A β-sheet face poses a mixed chemical problem: a binder must cover exposed nonpolar side chains while finding partners for the polar groups between them. The target here, a DUF4783 domain-containing protein, presents such a site, with valine, alanine, methionine and tyrosine set among threonines and amides, and a glutamate in an adjoining loop.

Target sequence: MKTIHKSIILFGLLSLLAGAQISNFSSGGRKQAKNPDPITAFKEIESGIKHADPAGFSKYLSENSYLSLPNGVTGYFSSNQSFYILKDFFKTFIPVTFSFTIPAGSKETVATGALVFESKGKRENATVYIALTYEGTTWRITQFMVN

The starting design is a helical minibinder of 94 residues: SAPEEILEKVLKILERYGLGQYADLAEAMYEAYKEIYEKAKSSGSLEEFARESFDDLLKRMKRRIPEELKGVPEKTIKLIAFLFWVGAQQLARQ

The predicted pose of the binder on its target:
């Protein structure tokens, strides 16, 4: 239990990134000259989800993302693990429609979207919750939840 | 303190989403978050704080919603819980 989380958080940069992530989360409305608007990243992620195609947003997957999915997958994963987890997830939870709700002019790094999906021949609803963190030269998905 | 900073950010994000009228709700839900944080801190491991599943956090927060606020849309409650849950993951990475 605790050893697994310590192993996942083994890179010392994470404690600095946690502080930076809180700062990024906390300053989602703060504009810095070097951070681009996250809206393009959210729109590309939206398109990838709409098409059940995580390849469409795999460049935004963090090397340490927290995923929480209704198929029971929960925890921290590498970008490669996250890609295959989401690929398998969308084979079972097949998107019918998806769109984010992003307030006009928002610079926030958190967004939610309404997902209609088909599972076992039935259409059902969920909400997708995405948090982005600016890592290196691009936005990265650091939390991805479907609930 | 770190939990209070996260509450301030949750409130700011709600305002930007046009949900500022739910500030009292977010403060009520914050009490569950603060309890979990303080328990994890006093036990010497914030890893227990980070291991809180979204569903468990949501249930604990819903128990703190006073009767007069129970008419709030479920989607709004889940958004507030998600914002706190993101904050919990970030604090545990410190």
């Amino acid at each position: 239990m605790k050893t697994i989380h310590k192993s996942i958080i083994l890179f010392g940069l994470l404690s600095l990134l946690a502080g930076a992530q809180i700062s990024n989360f906390s300053s989602g409305g703060r504009k810095q000259a070097k951070n681009p608007d996250p809206i393009t990243a959210f729109k590309e992620i939206e398109s990838g989800i709409k098409h059940a195609d995580p390849a469409g947003f795999s460049k935004y997957l963090s090397e340490n993302s927290y995923l929480s999915l209704p198929n029971g997958v929960t925890g921290y994963f590498s970008s490669n693990q996250s890609f295959y987890i989401l690929k398998d997830f969308f084979k079972t939870f097949i998107p019918v429609t998806f769109s984010f709700t992003i307030p006009a002019g928002s610079k926030e790094t958190v967004a939610t979207g309404a997902l209609v999906f088909e599972s076992k021949g039935k259409r059902e609803n969920a909400t997708v919750y995405i948090a982005l963190t600016y890592e290196g030269t691009t936005w990265r998905i650091t939390q991805f939840m479907v609930n | 303190s770190a939990p209070e900073e996260i509450l301030e950010k949750v409130l700011k994000i709600l305002e930007r989403y046009g949900l500022g009228q739910y500030a009292d709700l977010a403060e009520a839900m914050y009490e569950a978050y603060k309890e979990i944080y303080e328990k994890a801190k006093s036990s010497g491991s914030l890893e227990e704080f980070a291991r809180e599943s979204f569903d468990d956090l949501l249930k604990r927060m819903k128990r703190r919603i006073p009767e007069e606020l129970k008419g709030v849309p479920e989607k709004t409650i889940k958004l507030i819980a998600f914002l706190f849950w993101v904050g919990a993951q970030q604090l545990a990475r410190q």

All structures and binding effects described here are predicted by computation, and none is measured. Initially, the binder's fifth helix lays F82, W85 and V86 on the sheet, F54 joins them from helix 4, and R16 in helix 1 forms a salt bridge with target E108. Each trial alters the template, meaning the best binder so far, and is compared with it. Substitutions carry forward only when the variant scores above the template.

Trial 1 changes F to L at position 82, and predicted affinity decreases. The phenylalanine rests against target V110, Y129, I130 and M145. Leucine keeps V110 and M145 and reaches Q143, but loses Y129 and I130, while binder W85 and V86 also lose contacts. A broad ring probably spans these strands better than a small branched group.

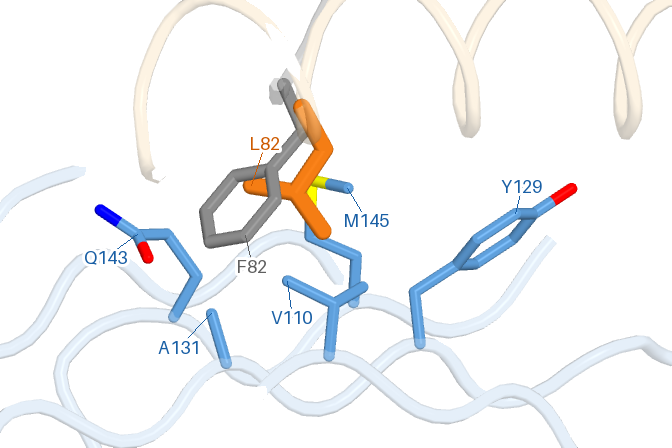
F to L at position 82 near target V110, Y129 and M145, with the old binder overlaid on the new pose, the old side chain gray, the new one orange and target residues blue. Here and below, any dashes link polar atoms that lie close in one sampled model; some don't hold up in repeat predictions, and the text doesn't count them.

Trial 2, R to H at position 16 with K to H at position 75, scores about level with the template. H16 trades the salt bridge to target E108 for a hydrogen bond, and H75 in helix 5 grazes target Y129, where lysine has no steady partner. A retained polar link to the glutamate may explain the tolerance.

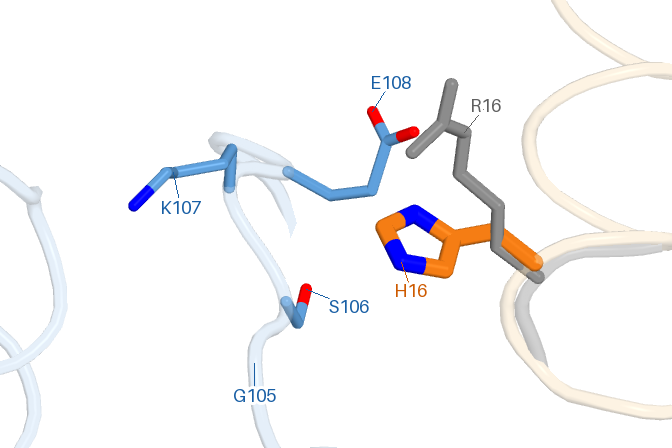
R to H at position 16 beside target S106 and E108, with the old binder overlaid on the new pose.

In trial 3, E to S at position 48 and R to G at position 51 leave computed binding essentially unchanged. Neither helix 3 position makes lasting contact with the target before or after.

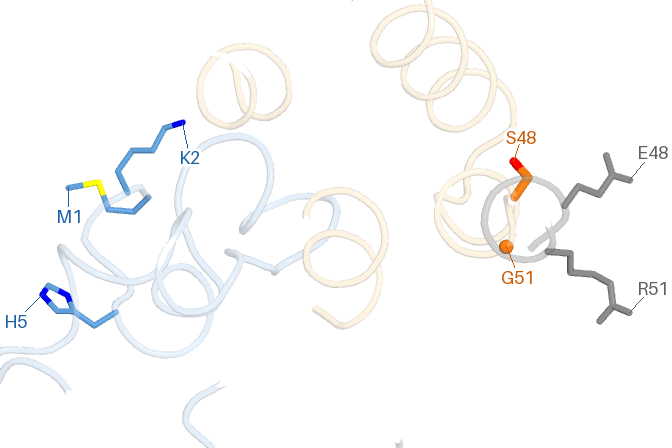
E to S at position 48 and R to G at position 51, with target M1, K2 and H5.

Trial 4, F to L at position 54, is expected to reduce affinity. The ring lies against target M145 and N147, whereas leucine reaches only M145. As at position 82, the smaller side chain seems to cover too little of the sheet.

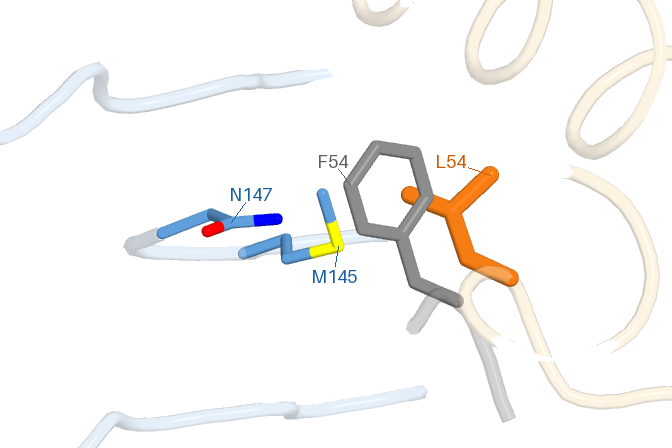
F to L at position 54 beside target M145 and N147.

With R to K at position 16 in trial 5, predicted affinity holds steady. Lysine preserves both the positive charge and the salt bridge to target E108, which plausibly makes it an adequate replacement.

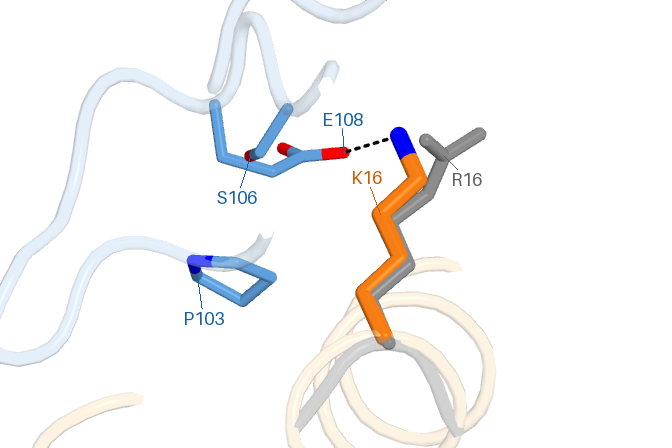
R to K at position 16 near target P103, S106 and E108, with the old binder overlaid on the new pose.

Trial 6 changes Y to Q at position 17 and scores about the same as the template. This helix 1 tyrosine touches target P103 and hydrogen-bonds to the backbone of V110, while glutamine makes no stable contact. The tyrosine's interactions apparently add little on balance.

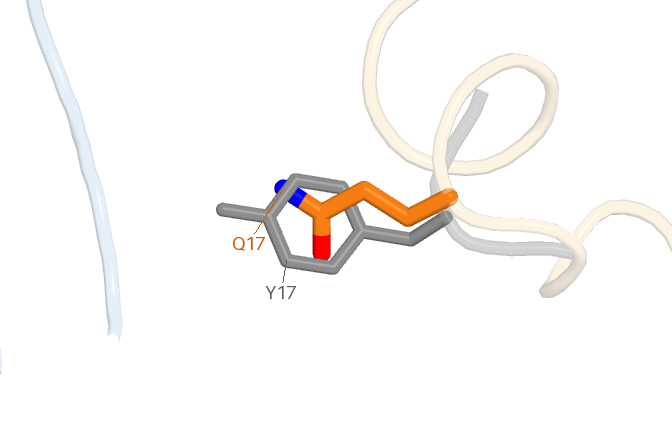
Y to Q at position 17, with the old binder overlaid on the new pose.

Trial 7 combines Y to R at position 17 with K to L at position 78, and computed binding goes up. Arginine keeps the hydrogen bond to the target's V110 backbone and adds a salt bridge to E108. In helix 5, leucine exchanges lysine's hydrogen bond to target N147 for packing against Y129 and N147. Charge pairing, nonpolar burial or both could be responsible. Both substitutions enter the template.

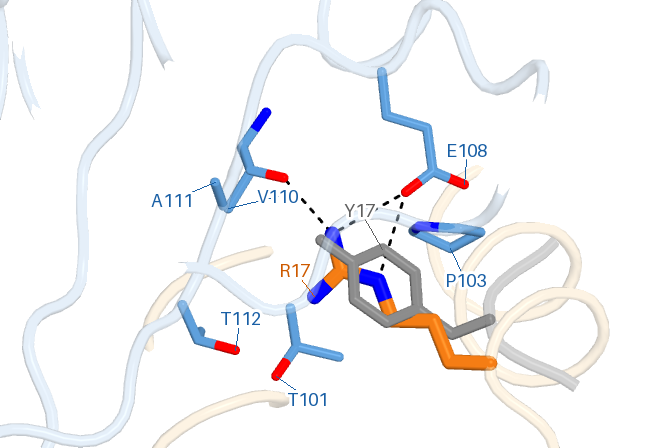
Y to R at position 17 among target P103, E108, V110 and T112.

Trial 8, A to M at position 88, scores far above the template and is carried forward. Neither residue at this helix 5 position steadily touches the target, so direct contact does not explain the gain. The pose shifts, however: the backbone of binder E52 now hydrogen-bonds to target Y76, and binder S53 and F54 settle against target Y66, although binder L78 and R93 lose contacts. Methionine may alter packing within the binder so that the stretch leading into helix 4 meets these tyrosines.

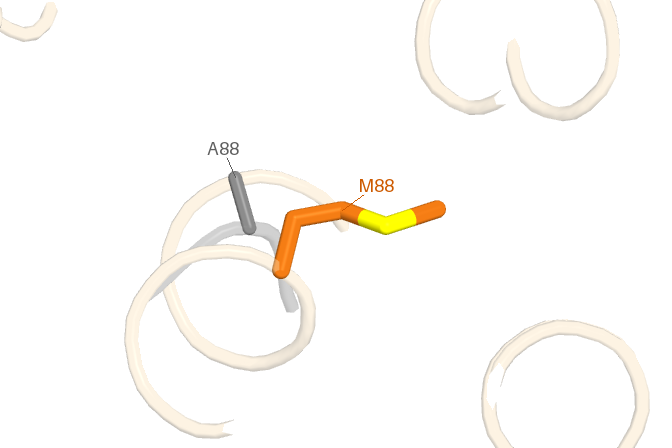
A to M at position 88 of the binder.

In trial 9, I to L at position 13 accompanies F to T at position 82, and predicted affinity decreases sharply. Either residue at position 13 touches target E108. Threonine 82 keeps target V110 and hydrogen-bonds to Q143, but gives up Y129, I130, A131 and M145. Loss of the ring is the likelier cause, in keeping with trial 1, though the pair is not separated.

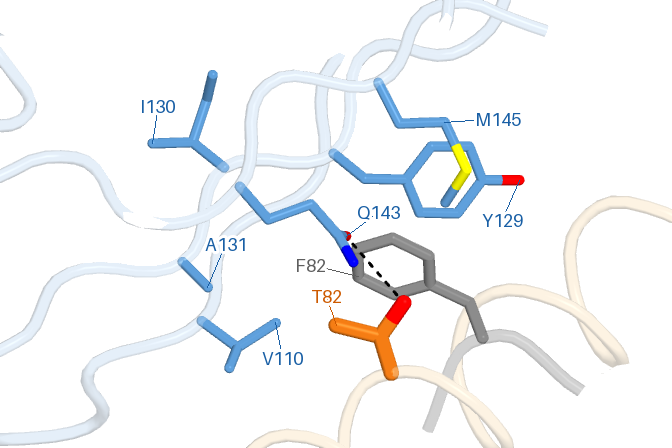
F to T at position 82 over target V110, Y129, A131, Q143 and M145.

Trial 10 makes L to K at position 78 and Q to N at position 90; computed binding goes down steeply. The restored lysine hydrogen-bonds to target N147 again. Further along helix 5, glutamine bonds to target T133 and the backbone of L16, whereas the shorter asparagine bonds to Q143 instead. Binder E52 and S53 also lose their tyrosine contacts. Either substitution could contribute.

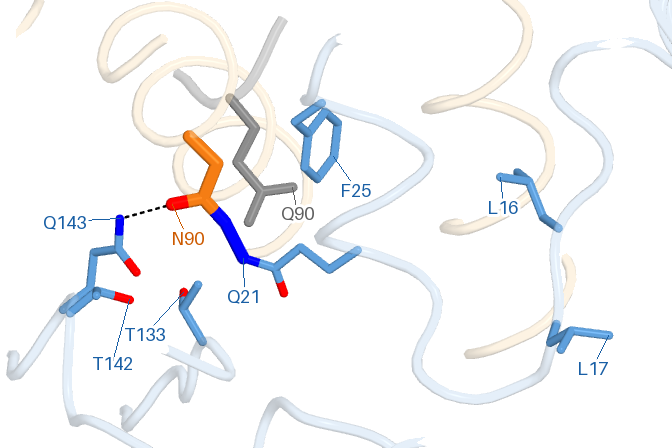
Q to N at position 90 near target L16, T133 and Q143.

Trial 11, L to H at position 79, is expected to reduce affinity greatly. This helix 5 leucine only brushes target T112 and Y129. Histidine sits more firmly against T112, yet the backbones of binder A50 and E52 lose their hydrogen bonds to target Y76. The rigid, polar ring may displace the binder at the expense of distant contacts.

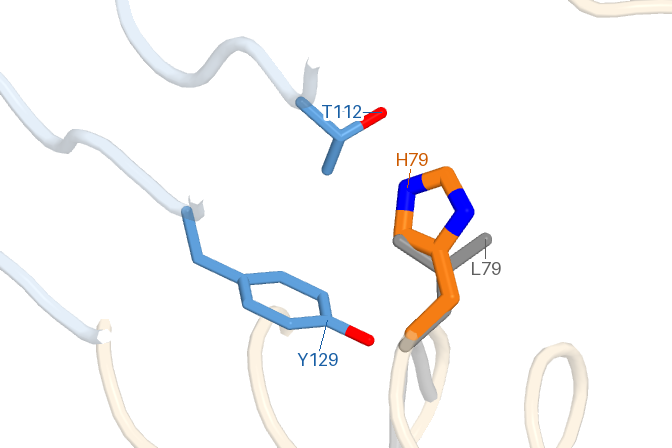
L to H at position 79 beside target T112 and Y129.

Trial 12 changes E to Q at position 52 and scores below the template. This loop residue loses its backbone hydrogen bond to target Y76, leaving only a glancing contact. Since both residues have the same backbone, removing the charge presumably acts indirectly, perhaps through the loop's placement.

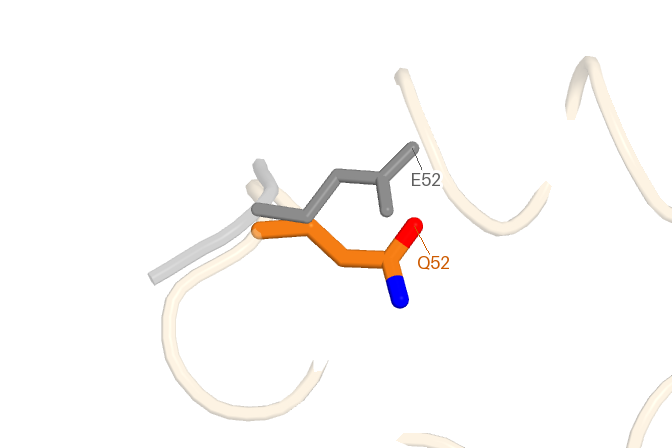
E to Q at position 52, with the old binder overlaid on the new pose.

With L to V at position 57 in trial 13, predicted affinity increases, and valine joins the template. Neither side chain has a steady target partner, so the contacts leave the gain unexplained. The pose does shift, possibly because the smaller residue reseats helix 4.

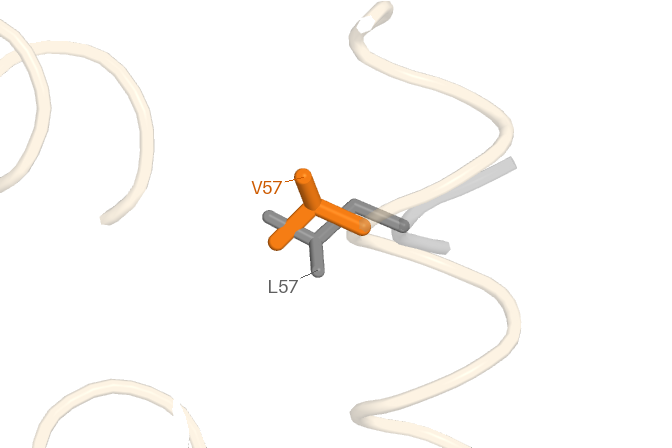
L to V at position 57 of the binder.

Trial 14 pairs R to Q at position 16 with L to M at position 78, and scores far below the template. Glutamine loses the salt bridge to target E108 and the contact with S106. Methionine leans on target N147, which leucine only skims, and binder E52 and S53 again part from the tyrosines. The tolerated histidine and lysine at position 16 both keep a polar bond to target E108, so its loss is a reasonable suspect, but methionine may share the responsibility.

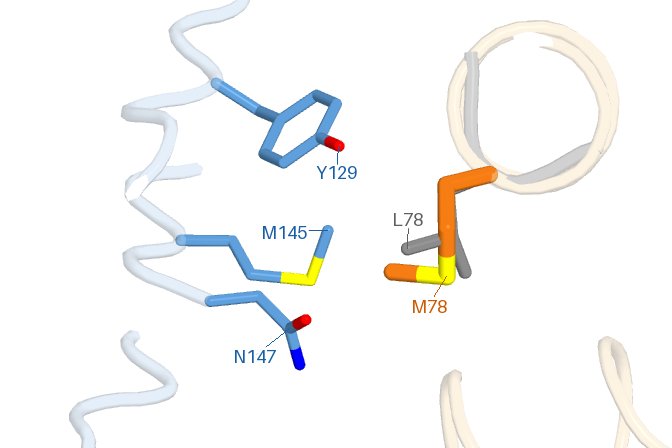
L to M at position 78 near target Y129, M145 and N147, with the old binder overlaid on the new pose.

Trial 15 introduces A to G at position 50 and F to Y at position 82, and computed binding goes down by a wide margin. In the template, the A50 backbone bonds to target Y76 and F82 spans the sheet. The variant cannot be placed reliably on the target, so its contacts are unknown. Glycine might loosen helix 3, or the added hydroxyl might be costly to bury.

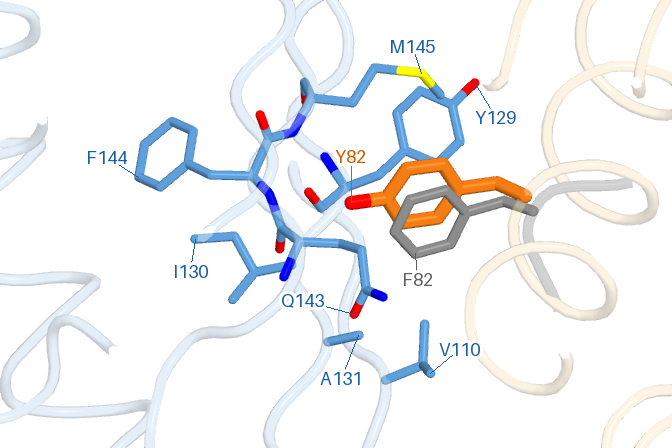
F to Y at position 82 near target V110, Y129, Q143 and M145, with the variant overlaid on the earlier design's pose.

The best design is the product of trial 13, which scores far above the start and has a confidently predicted interface. It carries Y to R at position 17, L to V at position 57, K to L at position 78 and A to M at position 88.

Its sequence is: SAPEEILEKVLKILERRGLGQYADLAEAMYEAYKEIYEKAKSSGSLEEFARESFDDVLKRMKRRIPEELKGVPEKTILLIAFLFWVGMQQLARQ

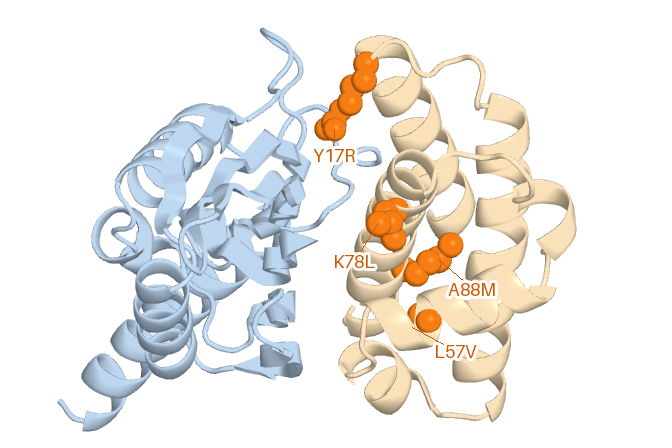
The final complex, with the target pale blue, the binder pale orange and side chains that differ from the start as orange spheres.

For this target, the predictions favor phenylalanine at binder positions 82 and 54, covering the sheet around target V110, M145 and Y66, with the binder's nonpolar L83, W85 and V86 alongside. Around this core, they favor positive side chains at binder positions 16 and 17 facing target E108, glutamines at 89 and 90 reaching target Y76 and T133, and a backbone at A50 and E52 placed to bond with target Y76. The binder's M88 and V57 help without steady target contact, and leucine is the best-supported choice at 78 and 79. The changes to avoid are shrinking either phenylalanine, histidine at 79 and glutamine at 52. Tyrosine at 82, glycine at 50, asparagine at 90 and glutamine at 16 also warrant caution, although each appears only in a paired substitution.